# Tuning a helical minibinder against a STAS/SEC14 domain protein

The target is a STAS/SEC14 domain-containing protein from Cytophagales, and the sequence used here may be one domain of it.

Target sequence: MPHTLINSFGKPYLITEWDEANQWLYNRWMGLLSTENVIQGAVEGLNLMQQTGATAILNDNREVTGSWNQANEYLAQEWMPRAVALGLRRFAHVLAPGIFAQMSAEQLHVHVGSQFEMQLFNDLDTARQWLQAARLATSA

Starting binder, 74 residues: NKAERARLKKQIKYVKDLIEINEKNYDDVKKDAEKTGSAEIKKEAAAFMDKIAKIVDKLQKKHDKLVKEYNAVN

The two are predicted to dock like this:
């Protein structure tokens, strides 16, 4: 079942769901994100990881407007250790358009280091293929 | 009335937070663009800064409207 988070005006900013067939959490972010939006979405993601045992996240930012770089410190200091403890191994990030969206995601990627595998993608299908290939290699 | 004032106050804070985020992003992009020699990156920075300025303008108008609504609640 998808979980929808809404902002103070009743507009969705995150739809997150367990993809049971593919064994990953699918996060679809949208709009202009406040720091509180990112924190609440990250907490919901951790709750779903605990519930499902997910070790992979497909993070889709194609509908995000503006920057979320202000949330990277929270993500590095609070979210990453908790996600690793819950078993996160792979994080596929599908970029919003524009070079500055890429730069924001690259800053997050630097914080990941060797804690888990993170890759940046320009399209959803390539990101899905990367996660699917990793799952097949593990099951062999 | 208490609930309406509280709801409006939360919306005002949300809009103010988004303005601050976008103003910081504008400044950060400007600084990064000044450091590069790449014409392509400078062009992307200018386009991104223009989008931010338009977003901030819309948010400022929304902020002003919400403040008027808040002040009208008894």
């Amino acid at each position: 079942m998808p979980h929808t988070l809404i902002n103070s005006f009743g507009k969705p900013y995150l739809i997150t769901e367990w993809d049971e067939a593919n064994q990953w959490l699918y996060n679809r972010w949208m709009g202009l994100l406040s720091t509180e939006n990112v924190i609440q979405g990250a907490v919901e993601g951790l709750n779903l990881m605990q519930q499902t045992g997910a070790t992979a996240i497909l993070n889709d930012n194609r509908e995000v407007t503006g920057s979320w770089n202000q949330a990277n410190e929270y993500l590095a200091q609070e979210w990453m250790p908790r996600a690793v403890a819950l078993g996160l191994r792979r994080f596929a990030h599908v970029l919003a358009p524009g070079i500055f969206a890429q730069m924001s995601a690259e800053q997050l990627h630097v914080h990941v280091g060797s804690q888990f595998e993170m890759q940046l993608f320009n399209d959803l299908d390539t990101a899905r293929q990367w996660l699917q290939a990793a799952r097949l290699a593990t099951s062999a | 009335n208490k609930a309406e004032r509280a709801r409006l106050k939360k919306q005002i804070k949300y809009v103010k937070d988004l303005i601050e985020i976008n103003e910081k992003n504008y400044d950060d992009v400007k600084k990064d663009a000044e450091k590069t020699g790449s014409a392509e990156i400078k062009k992307e920075a200018a386009a991104f800064m223009d989008k931010i300025a338009k977003i901030v303008d819309k948010l400022q108008k929304k902020h002003d409207k919400l403040v008027k609504e808040y002040n009208a609640v008894n």

The target site mixes loops with stretches of helix. Its hydrophobic residues include Phe9, Leu32, Leu33, Ile99, Phe100 and Met103, while polar groups come from Asn7, Ser8, Ser34, Asn37 and the segment from Thr65 to Gln70.

All structures and binding effects here are computed rather than measured, so they may be mistaken. Each candidate is compared with the parent, the best design up to that point.

## Candidate 1: Y14N

What happens when Tyr14, in the binder's first helix, becomes asparagine?

Result: Y14N is predicted to impair binding. It trades a large aromatic ring for a short amide, but neither design has a reliable placement on the target, so no particular contact can be blamed.

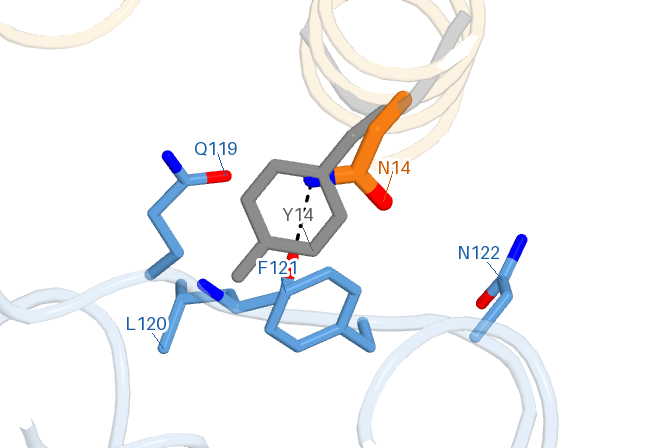
Y14N near target Gln119, Leu120, Phe121 and Asn122, with the parent overlaid on the new pose and the old side chain gray, the new one orange and target residues blue. Here and below, any dashes link polar atoms that lie close in one sampled model; only those that persist from model to model count as bonds in the text.

## Candidate 2: Y14F

What if binder Tyr14 keeps its ring and gives up its hydroxyl?

Result: Y14F ranks lower than the parent. The hydroxyl may be useful in this background, although the binding mode is too uncertain to name a partner for it.

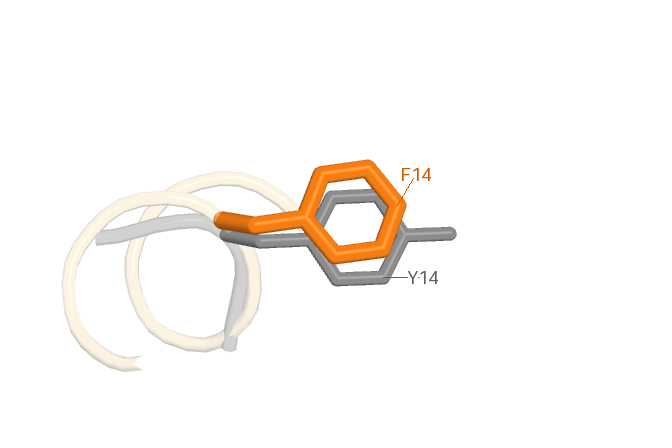
Y14F with the parent overlaid on the new pose and no target residue close enough to draw.

## Candidate 3: V15M

How does methionine compare with the binder's neighboring Val15?

Result: V15M leaves predicted binding about the same and is not kept. With a branched side chain or a longer, flexible one, the binder's placement stays unresolved.

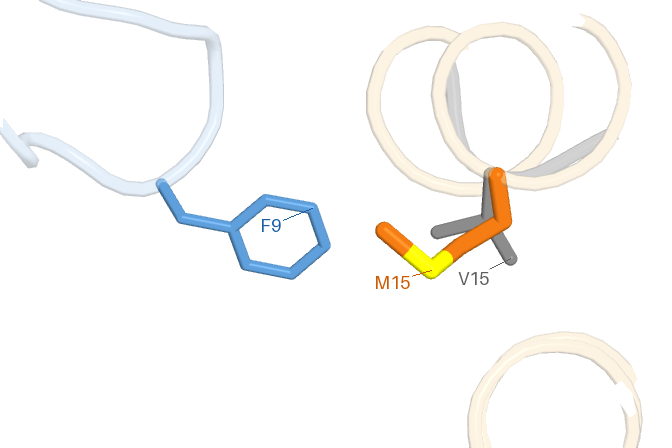
V15M beside target Phe9.

## Candidate 4: Y14I

What does an aliphatic isoleucine do in place of binder Tyr14?

Result: Y14I is computed to be unfavorable. Hydrophobicity alone apparently cannot stand in for tyrosine in the starting design, though there is no dependable complex to show why.

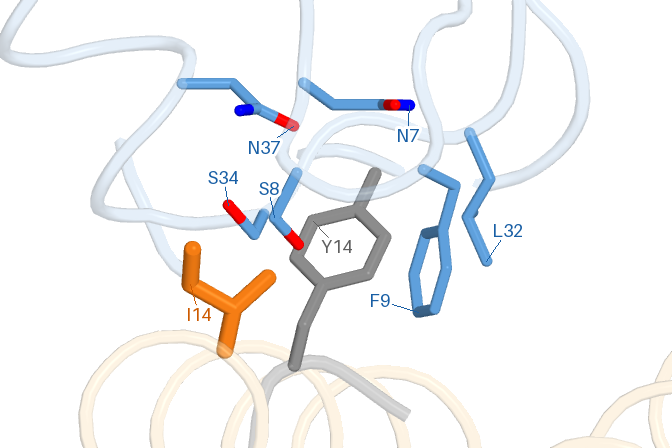
Y14I with target Asn7, Ser8, Phe9, Leu32, Ser34 and Asn37.

## Candidate 5: E44L

In the binder's second helix, what follows from turning Glu44 into leucine?

Result: The E44L candidate is expected to be a weaker binder. A negative charge gives way to a hydrocarbon side chain, but the docking remains uncertain and leaves the cause open.

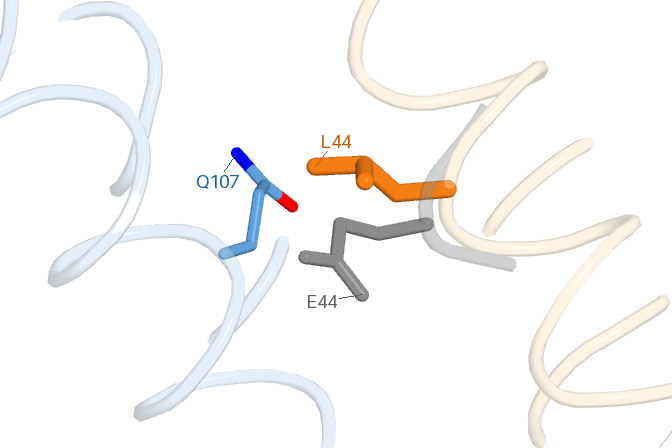
E44L near target Gln107, with the parent overlaid on the new pose.

## Candidate 6: Q11S

How does the binder respond if Gln11, in its first helix, becomes serine?

Result: Q11S ranks lower. Serine is still polar but has less reach, and without a settled pose it is unclear whether that matters.

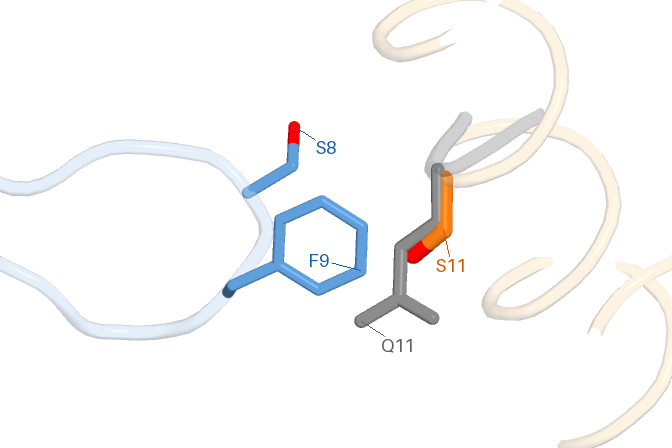
Q11S beside target Ser8 and Phe9.

## Candidate 7: N25E

Further along that helix, what does glutamate do in place of binder Asn25?

Result: N25E is predicted to improve binding greatly, and this candidate becomes the parent. Where the starting design has no reliable placement, this one takes up a defined pose. Binder Glu25 rests against target Ser67 and hydrogen-bonds to target Ser67 and Asn69.

Glutamate is one carbon longer than asparagine, and its carboxylate is a good hydrogen-bond acceptor. That combination plausibly lets it reach this polar segment of the target and fix the helix in position.

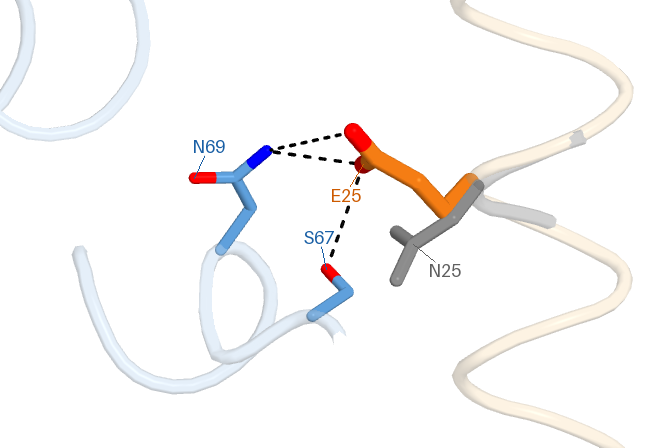
N25E with target Ser67 and Asn69.

## Candidate 8: V29W

One helical turn on, what if binder Val29 becomes tryptophan?

Result: V29W is computed to be strongly unfavorable. Valine lies against target Phe100, whereas tryptophan meets target Met103 instead. The indole is probably too large for the space that valine fills beside the target's ring.

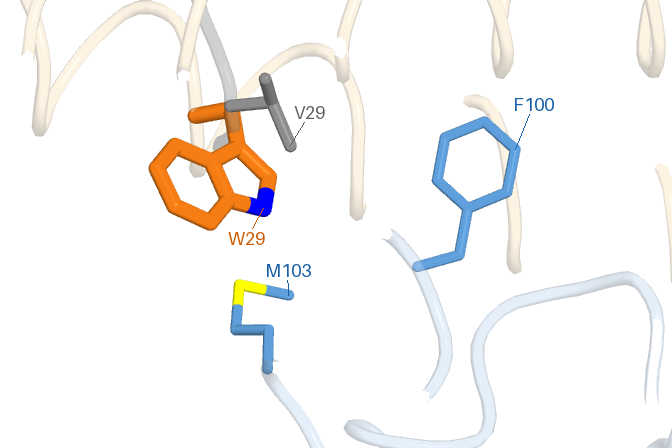
V29W with target Phe100 and Met103.

## Candidate 9: A45H

What comes of placing histidine at Ala45 in the binder's second helix?

Result: A45H is predicted to impair binding. Alanine touches target Phe100, but histidine finds no stable partner and the binder shifts. Binder Tyr14 loses its hydrogen bond to target Asn7 and its contact with target Ser34, while binder Leu18 leaves target Leu33. A small residue here seems to allow a close approach on which distant contacts depend.

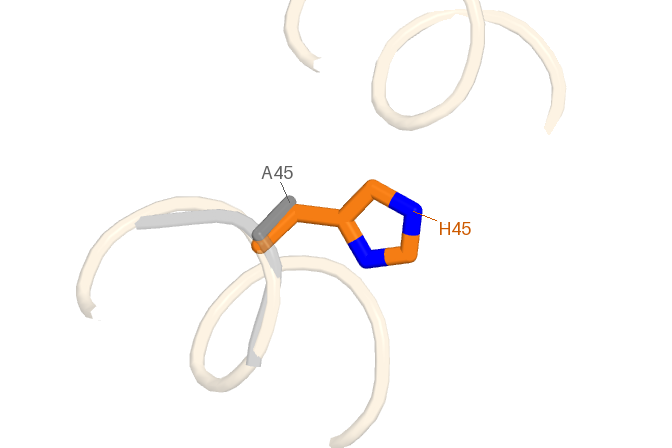
A45H with the parent overlaid on the new pose and no target residue near enough to show.

## Candidate 10: Y14H

With Glu25 in the binder, how does histidine compare with its Tyr14?

Result: Y14H ranks far lower. Tyrosine hydrogen-bonds to target Asn7 and Asn37 and lies across target Asn7, Ser8, Phe9 and Ser34. Histidine retains only the Phe9 contact, suggesting that the shorter side chain cannot span a patch this parent relies on.

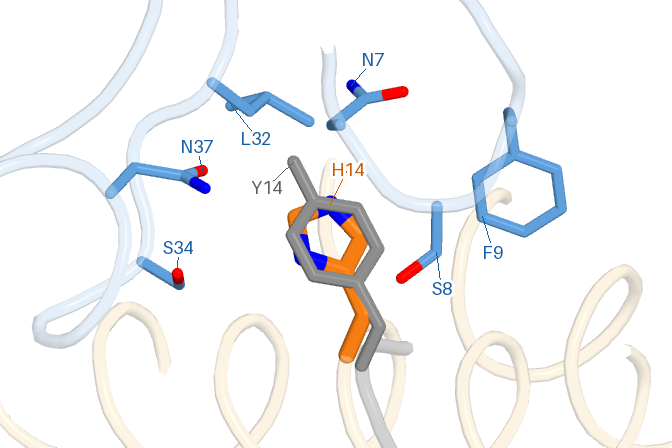
Y14H among target Asn7, Ser8, Phe9, Leu32, Ser34 and Asn37.

## Candidate 11: D32F

What happens when Asp32, late in the binder's first helix, becomes phenylalanine?

Result: The D32F candidate is expected to be a stronger binder and takes over as parent, carrying N25E with it. Aspartate only grazes target Met103, while phenylalanine settles against target Phe100 and Met103. A carboxylate has little to gain beside these nonpolar side chains, so the benefit probably comes from covering them with a hydrophobic ring.

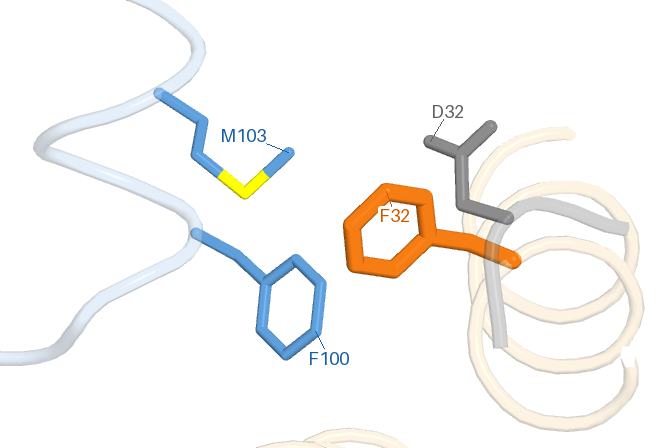
D32F with target Phe100 and Met103.

## Candidate 12: L18T

How does threonine fare at Leu18, midway along the binder's first helix?

Result: L18T is computed to be unfavorable. Leucine covers target Leu32, Leu33 and Ser34, of which threonine reaches only Ser34. Binder Tyr14 gains a hydrogen bond to the backbone of target Leu32, but loses its bond to target Asn37 and its contact with target Ser8. The smaller, more polar threonine likely leaves this loop underpacked.

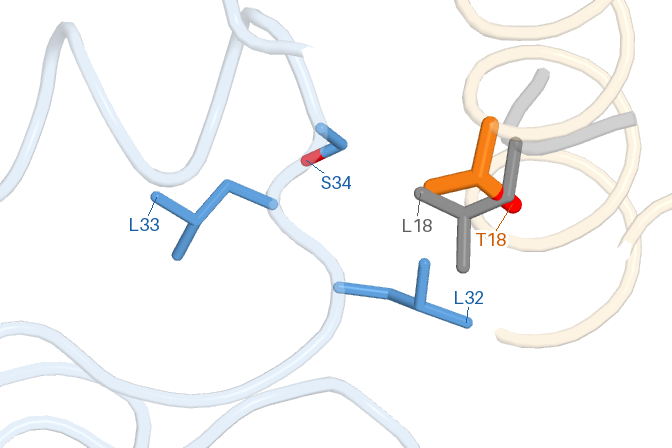
L18T beside target Leu32, Leu33 and Ser34.

## Candidate 13: N22W

A turn further along, what does tryptophan do in place of binder Asn22?

Result: N22W is predicted to impair binding severely. Asparagine's hydrogen bond to the backbone of target Ser67 is exchanged for packing against target Leu32, Thr65 and Gly66. Binder Leu18 also loses its packing with target Leu33, as does binder Glu25 with target Ser67. The added bulk apparently cannot repay a lost backbone bond and disturbed neighbors.

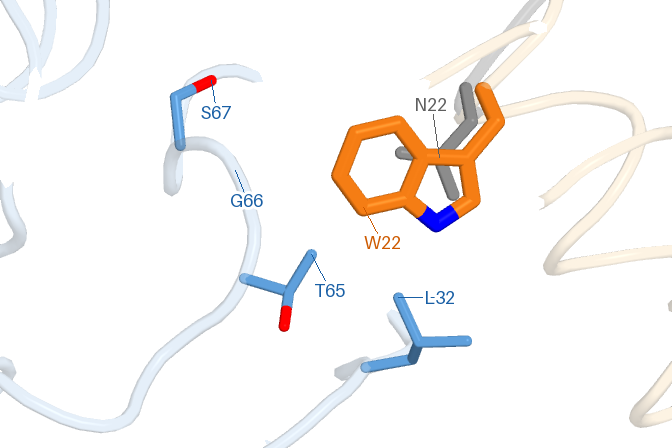
N22W with target Leu32, Thr65, Gly66 and Ser67.

## Candidate 14: Y14H

Now that the binder carries Phe32, what is the effect of histidine at its position 14?

Result: Y14H ranks about level with the parent and is not adopted. Histidine again gives up tyrosine's hydrogen bonds and touches only target Phe9, but binder Asp17 now bonds to the backbone of target Thr35. That bond, or the support of binder Phe32, may offset the loss.

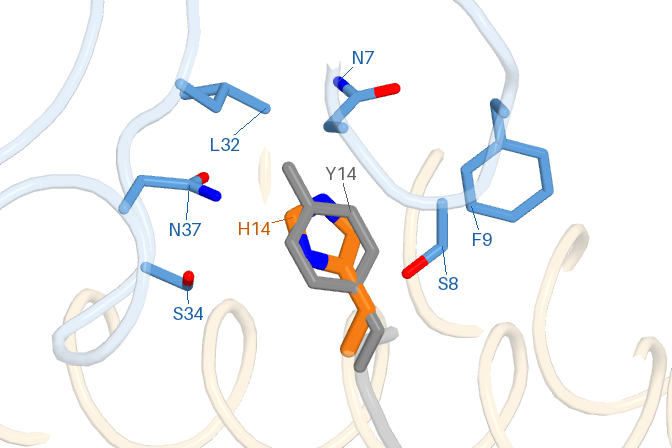
Y14H with target Asn7, Ser8, Phe9, Leu32, Ser34 and Asn37.

## Candidate 15: V15A

What if Val15 in the binder's first helix becomes alanine?

Result: V15A is computed to be favorable and joins N25E and D32F in the parent. Alanine touches target Phe9, just as valine does. Binder Tyr14 gains packing against target Asn37, while binder Gln11 and Leu66 lose contact with target Phe9. The smaller side chain may let the helix sit more comfortably, but these mixed changes do not clearly explain the gain.

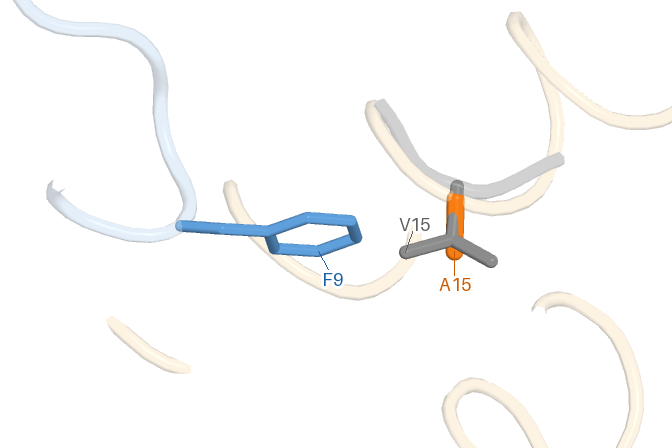
V15A beside target Phe9.

## Candidate 16: Y14H

With Ala15 next door, how does the binder respond to histidine in place of Tyr14?

Result: Y14H is computed to be roughly neutral, so tyrosine stays. The hydrogen bonds to target Asn7 and Asn37 disappear, yet histidine lies against target Asn7, Ser8 and Phe9, and binder Gln11 adds packing with target Ser8. These contacts may compensate.

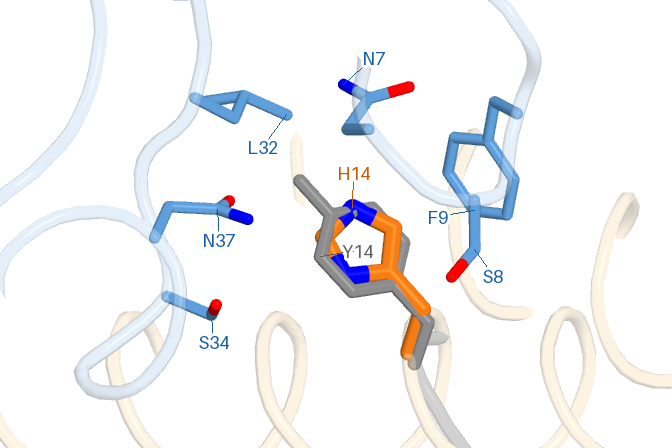
Y14H alongside target Asn7, Ser8, Phe9, Leu32, Ser34 and Asn37.

## Candidate 17: F32I

How does isoleucine compare with the ring of binder Phe32?

Result: Predicted binding is essentially unchanged by F32I, and the parent keeps phenylalanine. Isoleucine holds the contact with target Phe100 while letting go of target Met103. This suggests that nonpolar contact with target Phe100 counts for more than aromatic character.

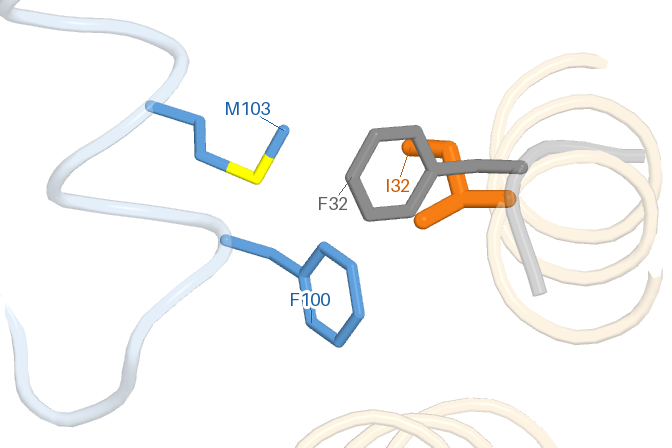
F32I with target Phe100 and Met103.

## Candidate 18: L18F

What follows when binder Leu18 becomes phenylalanine?

Result: The L18F candidate is expected to be a much weaker binder. The ring keeps leucine's contacts with target Leu32, Leu33 and Ser34 and adds target Phe9. However, binder Tyr14 loses its hydrogen bond to target Asn7 and its packing with target Ser34 and Asn37. The ring probably crowds that neighbor. Taken with L18T, this points to a space sized for leucine.

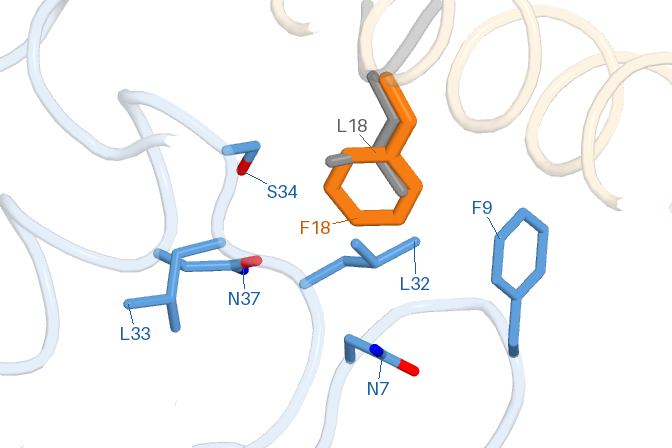
L18F among target Asn7, Phe9, Leu32, Leu33, Ser34 and Asn37.

## Candidate 19: Y14L

What does leucine do in place of binder Tyr14?

Result: Y14L ranks about the same as the parent and is not carried forward. Leucine cannot make tyrosine's hydrogen bonds but still covers target Asn7, Ser8 and Phe9. Binder Gln11 gains packing with target Ser8 and Phe9, and binder Leu18 with target Phe9, which may make up the difference.

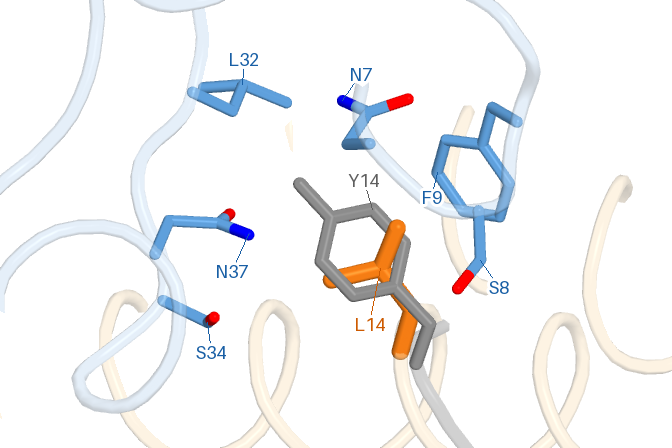
Y14L with target Asn7, Ser8, Phe9, Leu32, Ser34 and Asn37.

## The final design

The best design overall carries N25E, D32F and V15A. It ranks far higher than the start, and its interface is predicted with confidence.

Final sequence: NKAERARLKKQIKYAKDLIEINEKEYDDVKKFAEKTGSAEIKKEAAAFMDKIAKIVDKLQKKHDKLVKEYNAVN

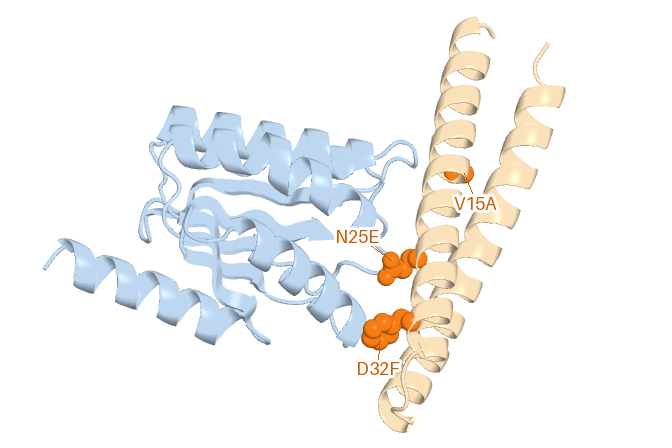
The final complex, with the target pale blue, the binder pale orange and the side chains changed by V15A, N25E and D32F as orange spheres.

## What this target wants from a binder

The predictions favor a polar anchor between hydrophobic patches. In the final model, binder Glu25 hydrogen-bonds to target Ser67, binder Asn22 to that residue's backbone, and binder Lys51 to the backbone of target Thr65. Glutamate at binder position 25 brings the largest predicted gain, while tryptophan at position 22 is strongly disfavored.

Around target Phe100, the models prefer nonpolar side chains of fitting size: binder Val29, Ala45 and Phe48, with phenylalanine or isoleucine at position 32. Around target Phe9 and Leu32, they favor a small Ala15 and a medium-sized Leu18 on the binder, accompanied by its Ile55 and Leu59. Binder Tyr14 links target Asn7 and Asn37, and no tested replacement ranks higher, although histidine and leucine are tolerated once the rest of the interface has improved.

The predictions argue against extra bulk where the fit is already close, as in L18F, V29W and A45H, and against the smaller, more polar side chain of L18T. A mutation that touches more of the target can still rank lower, so its effect on neighboring contacts deserves as much attention as its own.